Interviewer: A phenylalanine lies against the binder's third helix at this site on the target, the Clp protease adaptor ClpS from a Bacteroidales bacterium.

The target sequence is: MRGTPRDLPSDKYHGQYQSVDTYNLVLFNDDVNSFDFIIENLIHICEHTPVQAEQCTVIAHYKGKCDVKLGSYDQLSVLKREFDLKGITTSICENY

The starting minibinder, 93 residues long, is: SRYAERVFSLVSEVVSIIRAGEVVPAEKVREAIRALEAYIAASRDPEEKVILKLLRALAKWYARYGPGNPEGALDAAQVLEARLRDLDALLRQ

Predicted starting complex, target first:
């Protein structure tokens, strides 16, 4: 068991960037793909529970977009590529 | 309406079986999905259609993944119940 924080002592210059998770993957409203397709892919790609995936789908539908995953840019880039292959529109934005 | 009564009956039964800790028979899930599709096709209310499409999405998810995922199935049942309440509230307006 590693008892040390995953934030490691190098937090000093990553602390400037909140060295944990600094980005959001954002799902946009989609008039092309069905809700079941979006929900299924949120569960598989973002590891959402059915509750999370449904909530995000509803928010994106009514508000135009929804944050669906926090992570590093590199982690989210992998997920964005998977969404791109499915024709689902996402972007990676800084997490404020 | 006749569509609403059928959807409430079938989806409520799916939820009840899941909450009892049991696997819903595949034919019963398919029956619920068909009822949802018929109601979606008949509906002229966009807000009603959104609710119905969300119910269908969770029922379809259950049909494919729910039997092998008891925890996910309970989550899906929670969503199904909440959306049935929304449908009921909408129809009472």
């Amino acid at each position: 068991m590693r008892g040390t924080p995953r934030d490691l002592p190098s937090d000093k210059y990553h602390g400037q960037y909140q060295s944990v998770d600094t980005y959001n993957l954002v799902l946009f409203n989609d008039d092309v793909n069905s809700f079941d397709f979006i929900i299924e892919n949120l569960i598989h790609i973002c590891e959402h529970t059915p509750v999370q995936a449904e909530q995000c789908t509803v928010i994106a539908h009514y508000k135009g977009k929804c944050d669906v995953k926090l992570g590093s840019y590199d982690q989210l880039s992998v997920l964005k590529r998977e969404f791109d292959l499915k024709g689902i529109t996402t972007s990676i934005c800084e997490n404020y | 309406s006749r569509y609403a009564e059928r959807v409430f009956s079938l989806v409520s039964e799916v939820v009840s079986i899941i909450r009892a800790g049991e696997v819903v028979p595949a034919e019963k899930v398919r029956e619920a999905i068909r009822a949802l599709e018929a109601y979606i096709a008949a509906s002229r209310d966009p807000e009603e259609k959104v609710i119905l499409k969300l119910l269908r999405a969770l029922a379809k998810w259950y049909a494919r993944y729910g039997p092998g995922n008891p925890e996910g199935a309970l989550d899906a049942a929670q969503v199904l119940e909440a959306r049935l309440r929304d449908l009921d509230a909408l129809l009472r307006q």

How do the two fit together?

Designer: Every structure and binding outcome here is a computational prediction, not a measurement. The binder's helix 3 covers that phenylalanine, target Phe35, and reaches the target's acidic Asp36 and Glu40. Binder helix 4 lies against target Pro50, Val51 and Glu54. Each design is compared with the parent sequence, meaning the best one up to that point.

Interviewer: What does L54M do? Binder Leu54, in helix 3, rests against target Phe35, Glu54 and Val58.

Designer: Predicted binding is much weaker, and no reliable bound arrangement emerges. Methionine is also hydrophobic, but longer and more flexible, so the branched shape of leucine probably fits this surface better.

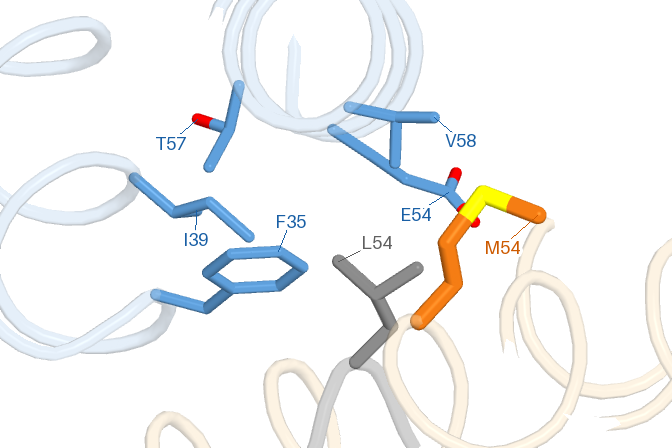
L54M near target Phe35, Glu54 and Val58, with the old side chain gray, the new one orange and target residues blue. These views use one predicted model apiece and draw its polar contacts as dashes; the discussion ignores those that don't recur across predictions.

Interviewer: Binder Tyr65, also in helix 3, hydrogen-bonds to target Glu40 and lies against it and His44. What happens with Y65S?

Designer: Predicted binding is essentially unchanged, so the parent sequence stays. Ser65 makes no lasting target contact, but binder Arg56 gains a salt bridge to target Asp36, which may offset the loss.

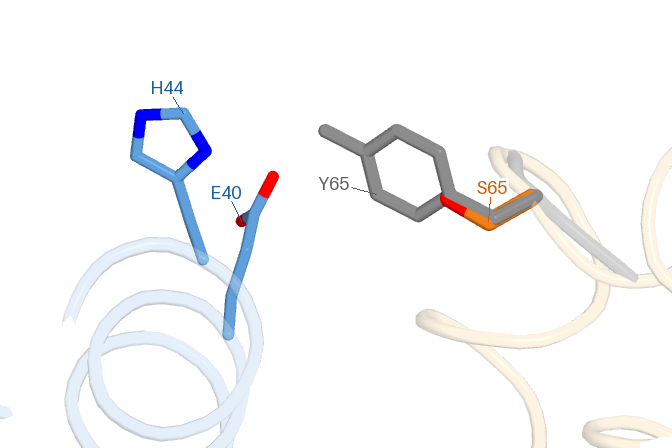
Y65S beside target Glu40 and His44.

Interviewer: And L58R, at a helix 3 leucine that touches target Glu54?

Designer: Predicted binding is reduced, and the binder's placement becomes uncertain. Arginine looks like a natural partner for glutamate, but there may be too little room or water here to accommodate a charged group.

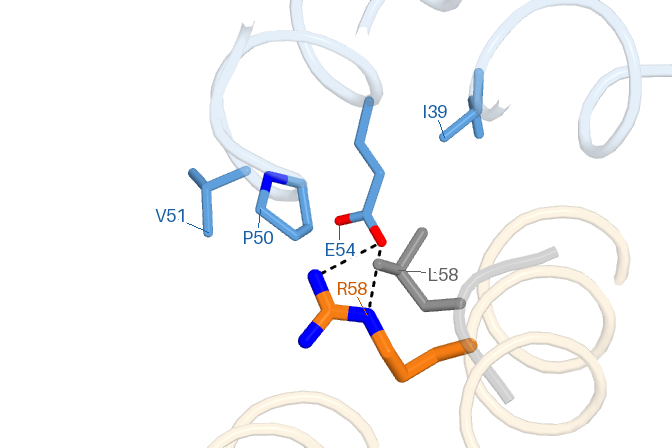
L58R with target Ile39, Pro50, Val51 and Glu54.

Interviewer: Binder Gly72, in helix 4, only grazes target Pro50. How does G72Y fare?

Designer: It is predicted to destabilize the complex severely, leaving no dependable docking. An aromatic ring can stack on proline, but the close approach of helix 4 may leave no space for one.

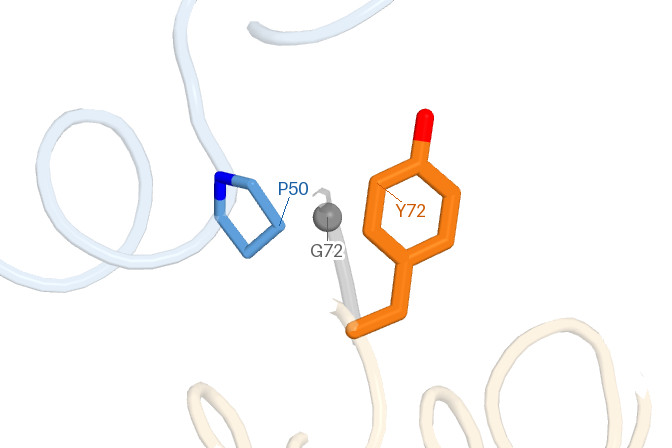
G72Y next to target Pro50.

Interviewer: V50L changes a helix 3 valine that meets target Phe35, His61 and Tyr62. What follows?

Designer: Much weaker predicted binding, without a well-defined complex. Leucine reaches farther than valine and may push the helix away from these target rings.

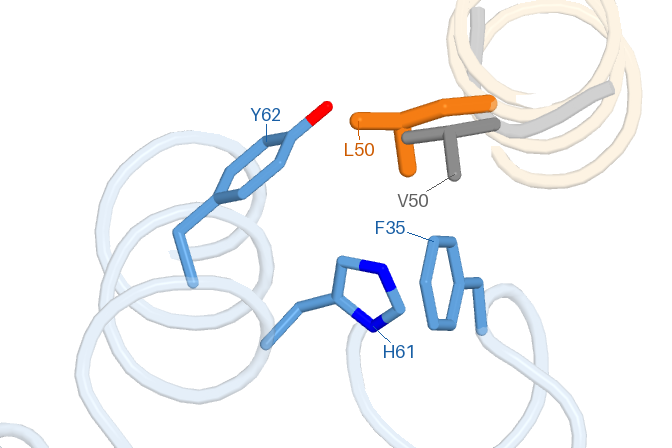
V50L among target Phe35, His61 and Tyr62.

Interviewer: What about V79P? Binder Val79, in helix 4, sits on target Val51 and Glu54.

Designer: Predicted binding is greatly improved, and this design becomes the parent sequence. Pro79 touches the same target residues, while binder Leu54 loses its contact with target Glu54, so the contacts don't explain the gain. Proline usually disturbs a helix, and here a local bend might help helix 4 settle onto the target.

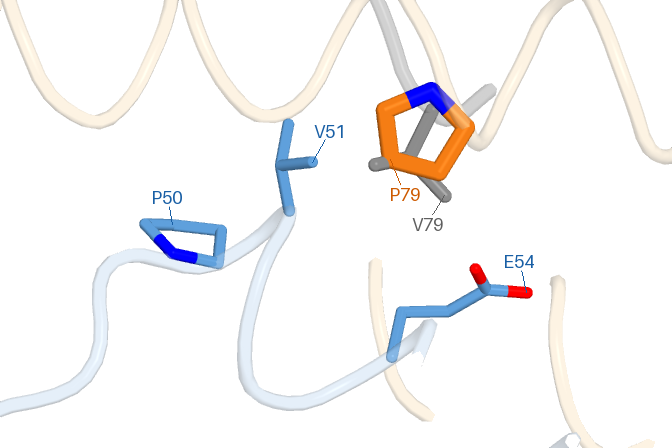
V79P with target Pro50, Val51 and Glu54.

Interviewer: Binder Arg64, in helix 3, forms a salt bridge with target Glu40. What does R64K do?

Designer: It leaves predicted binding about the same and is not carried forward. Lysine keeps the salt bridge, suggesting that either positive side chain serves.

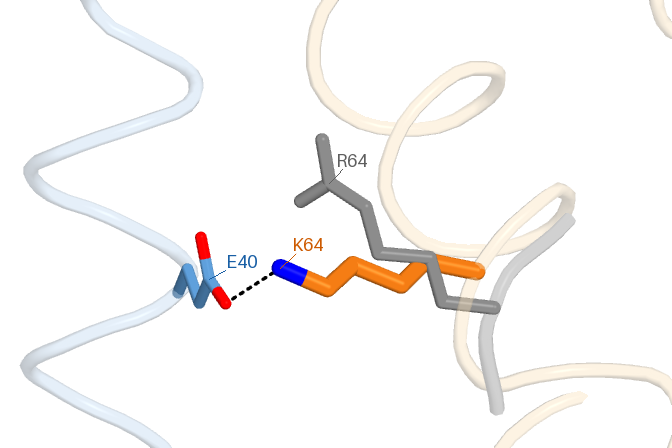
R64K beside target Glu40.

Interviewer: L58E puts an acid in place of the binder leucine lying against target Glu54. What is the result?

Designer: Predicted binding is far weaker, with no trustworthy placement. Repulsion from Glu54 may contribute, but since arginine also does poorly, the shared problem is probably the exchange of a nonpolar side chain for a charged one.

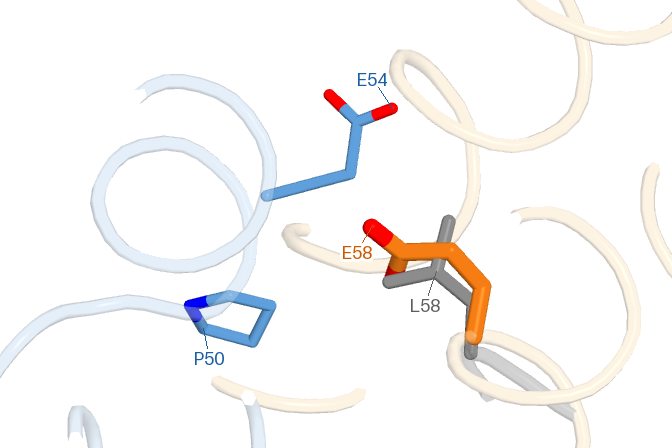
L58E overlaid on the parent pose, with target Pro50 and Glu54.

Interviewer: And Y65G, which removes the binder tyrosine contacting target Glu40 and His44?

Designer: Predicted binding is sharply reduced, and the docking is unresolved. Serine is tolerated here in the starting sequence, so losing the ring is unlikely to be the whole cause. Glycine's flexibility may loosen this part of helix 3.

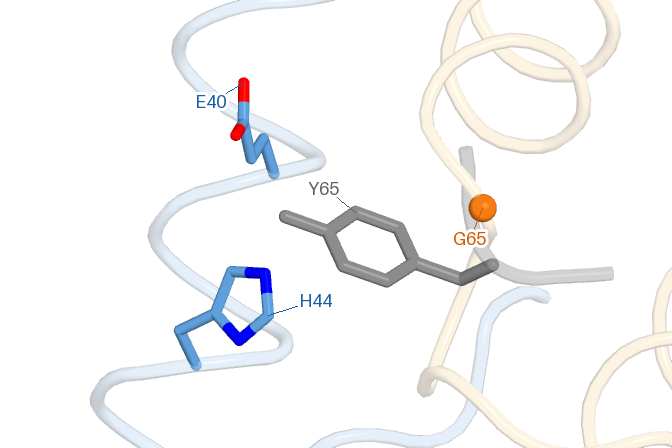
Y65G near target Glu40 and His44.

Interviewer: Binder Lys53, in helix 3, leans on target Phe35. How does K53M compare?

Designer: This substitution is predicted to destabilize the complex greatly, and no clear binding mode remains. Methionine ought to suit an aromatic neighbor, so that contact doesn't explain it. Lysine may help by laying its carbon chain on the ring while keeping a positive charge near an acidic target surface.

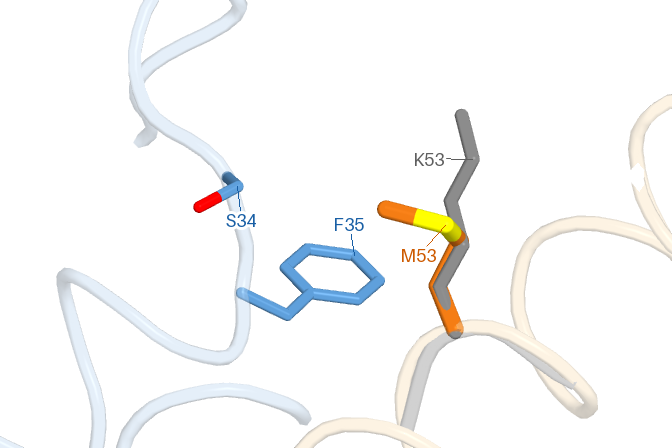
K53M overlaid on the parent pose, with target Ser34 and Phe35.

Interviewer: F8L/Y65H changes binder Phe8, a helix 1 residue without persistent target contact, along with Tyr65, which meets target Glu40 and His44. What happens?

Designer: Predicted binding is stronger, and both substitutions join V79P in the parent sequence. Leu8 stays out of the interface, while His65 keeps the hydrogen bond to Glu40 without the His44 contact. Histidine may be a more compact partner for the acid, or leucine may adjust the binder's own packing. Neither is tested alone, so neither can take the credit.

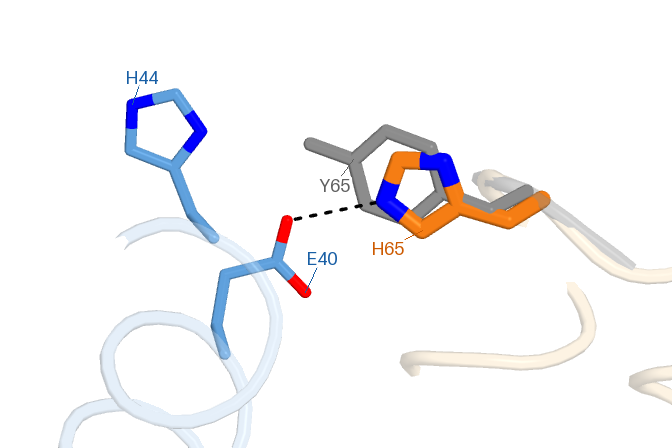
Y65H with target Glu40 and His44.

Interviewer: Binder Ala57, in helix 3, nestles against target Phe35 and Asp36. What does A57T do?

Designer: It makes predicted binding much weaker, with no convincing bound position. Threonine is larger, more polar and less suited to a helix, and it probably crowds a close contact.

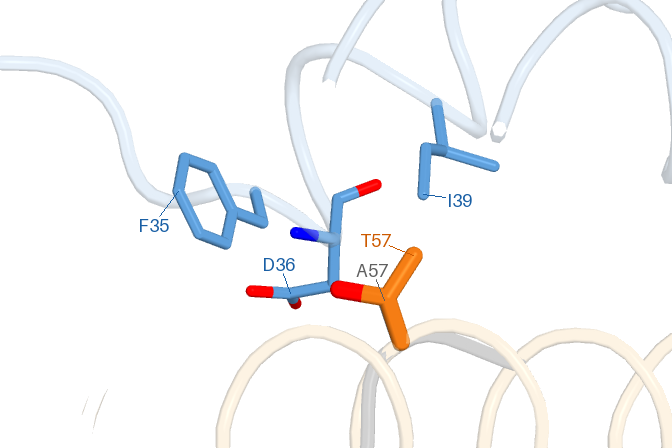
A57T overlaid on the parent pose, with target Phe35, Asp36 and Ile39.

Interviewer: How about L58R/A76S? Binder Leu58 touches target Glu54, and Ala76 in helix 4 touches target Pro50.

Designer: Together they are predicted to destabilize the complex markedly, and its geometry is uncertain. L58R alone is unfavorable in the starting sequence, making it a likely contributor. Serine's hydroxyl may suit the proline ring poorly, but its effect can't be separated.

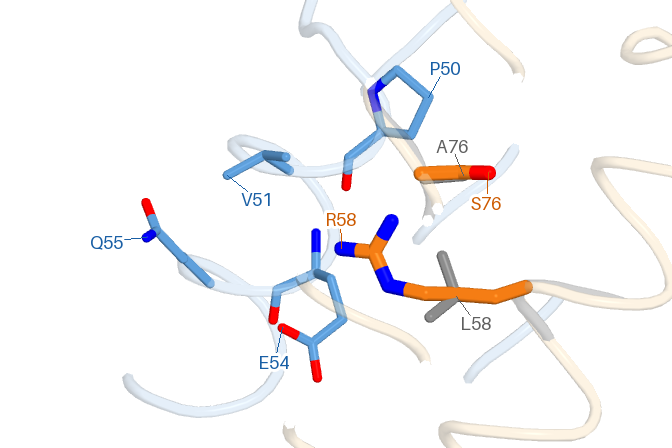
L58R/A76S overlaid on the parent pose, with target Pro50, Val51, Glu54 and Gln55.

Interviewer: And A76Y, at that same binder alanine against target Pro50?

Designer: Predicted binding is greatly reduced, and the binder has no reliable placement. As at binder position 72, tyrosine is probably too bulky for the space between helix 4 and the target.

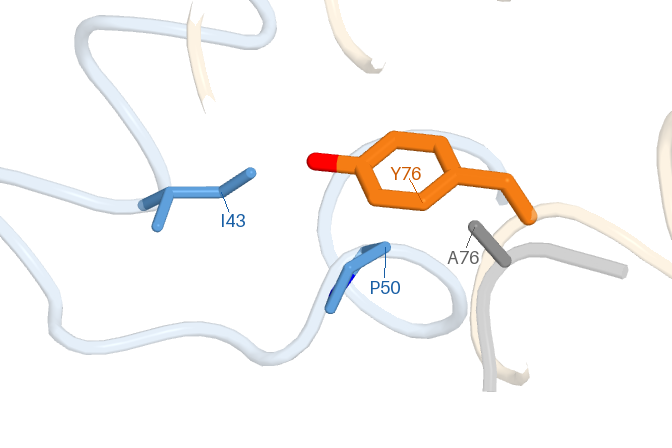
A76Y overlaid on the parent pose, with target Ile43 and Pro50.

Interviewer: Binder Ala32, in helix 2, has no regular contact with the target. What comes of A32I?

Designer: Far weaker predicted binding, and no settled complex. Interface contacts offer no explanation. The larger side chain might disturb the helix packing that holds the binding face in shape.

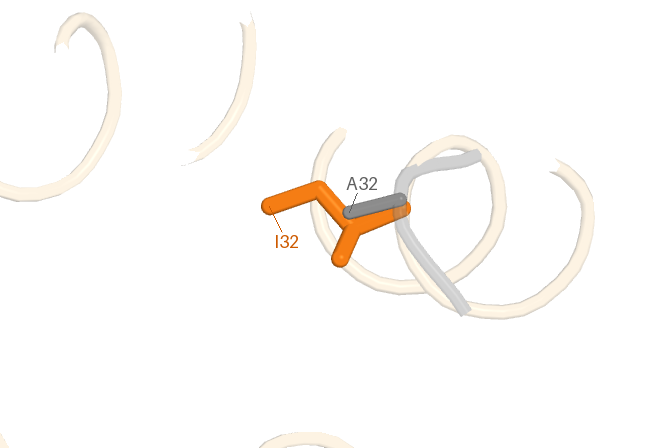
A32I overlaid on the parent pose, with no target residue close enough to draw.

Interviewer: What does V50L do in the current parent sequence, where binder Val50 touches target Phe35 and His61?

Designer: Predicted binding is again much weaker. This time Leu50 has a defined position, touching both residues and target Tyr62 as well. An added contact need not mean a better fit, and the extra bulk may shift the neighboring packing.

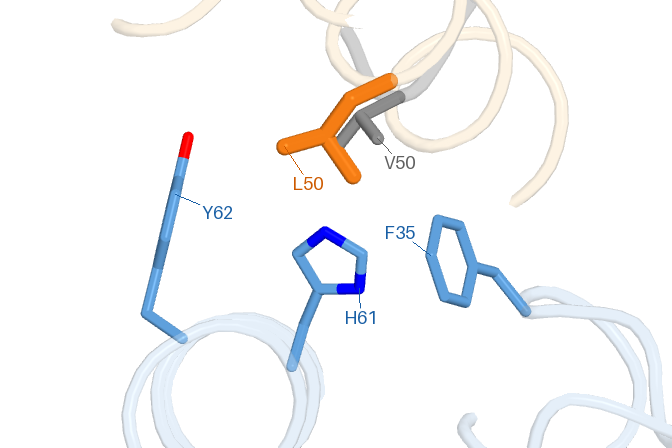
V50L beside target Phe35, His61 and Tyr62.

Interviewer: A57N replaces the binder alanine against target Phe35 and Asp36. How does that design fare?

Designer: It is predicted to destabilize the complex strongly, with no credible docking. Asparagine and threonine differ in shape, but both are larger and more polar than alanine, which suggests a tight, nonpolar spot.

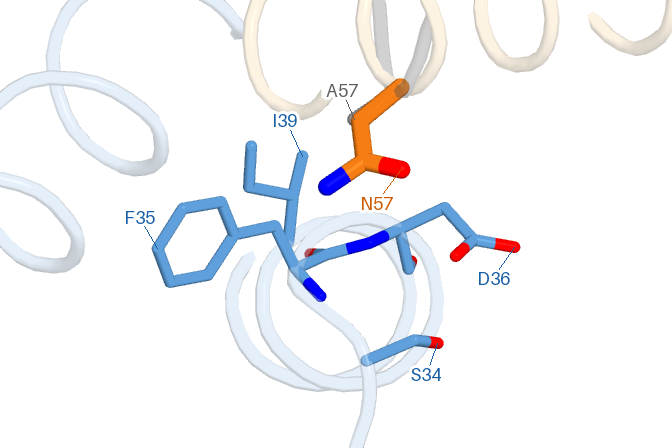
A57N overlaid on the parent pose, with target Phe35, Asp36 and Ile39.

Interviewer: Binder Asp75, in helix 4, contacts target Pro50 and Val51 and hydrogen-bonds to the Val51 backbone. What about D75S?

Designer: Predicted binding is improved, and D75S enters the parent sequence. Ser75 keeps the backbone hydrogen bond and the Pro50 contact, though it no longer packs against Val51. The likely advantage is making that bond without bringing a negative charge to an acidic target.

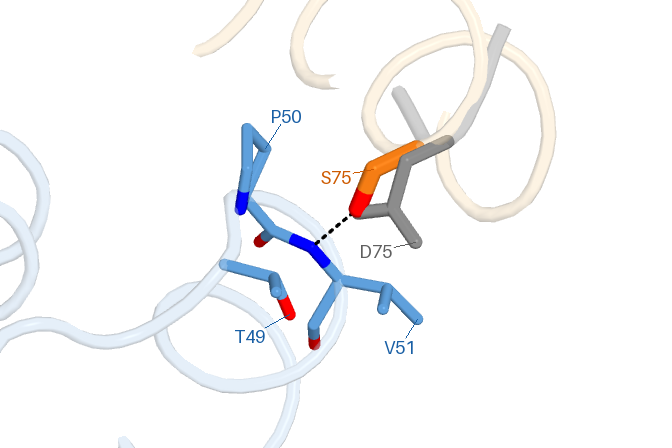
D75S with target Thr49, Pro50 and Val51.

Interviewer: Binder Arg83, in helix 4, forms a salt bridge with target Glu54. What does R83L do?

Designer: Predicted binding is heavily reduced, and the bound arrangement is unclear. Leucine cannot pair with the carboxylate, so helix 4 probably loses an anchor.

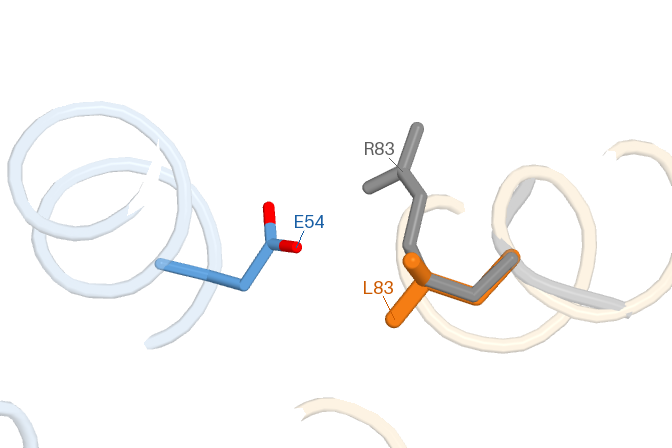
R83L overlaid on the parent pose, with target Glu54.

Interviewer: Which design is the best overall?

Designer: The one carrying F8L/Y65H/D75S/V79P, whose predicted binding is much stronger than that of the starting design, with a confidently modelled interface.

Its sequence is: SRYAERVLSLVSEVVSIIRAGEVVPAEKVREAIRALEAYIAASRDPEEKVILKLLRALAKWYARHGPGNPEGALSAAQPLEARLRDLDALLRQ

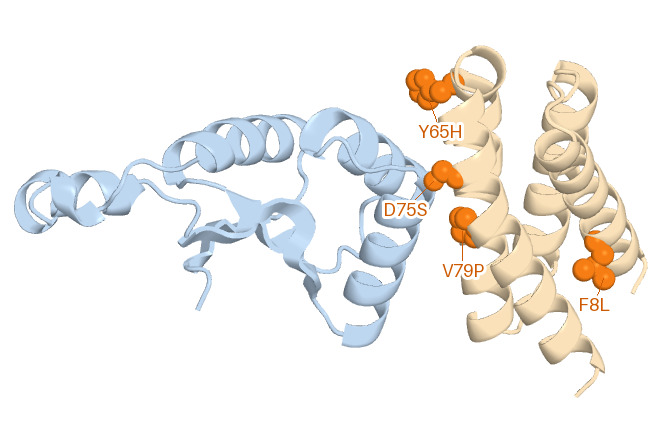
The whole final complex, with the target pale blue, the binder pale orange and the F8L/Y65H/D75S/V79P side chains as orange spheres.

Interviewer: So what does this target want from a binder?

Designer: On binder helix 3, the predictions favor closely fitted side chains around target Phe35: valine at 50, lysine at 53, leucine at 54 and a small alanine at 57. A nonpolar leucine at 58 suits the contact with target Glu54. Binder Lys60 pairs with target Asp36, and binder Trp61 covers target Ile43 and Pro50, though neither position is varied. Near target Glu40 there is more freedom, with arginine or lysine at binder position 64, and tyrosine, serine or histidine at 65, each tolerated in its own sequence context.

On helix 4, they favor compact residues facing target Pro50 and Val51: Gly72, Ala76, Pro79 and a Ser75 that hydrogen-bonds to the target backbone. Binder Arg83 supplies the positive partner for target Glu54.

The predictions argue against extra bulk at binder positions 50, 57, 72 and 76, or at 32 away from the interface. They also disfavor methionine at 53 or 54, either charge at 58, glycine at 65, and trading the salt bridge at 83 for a nonpolar side chain.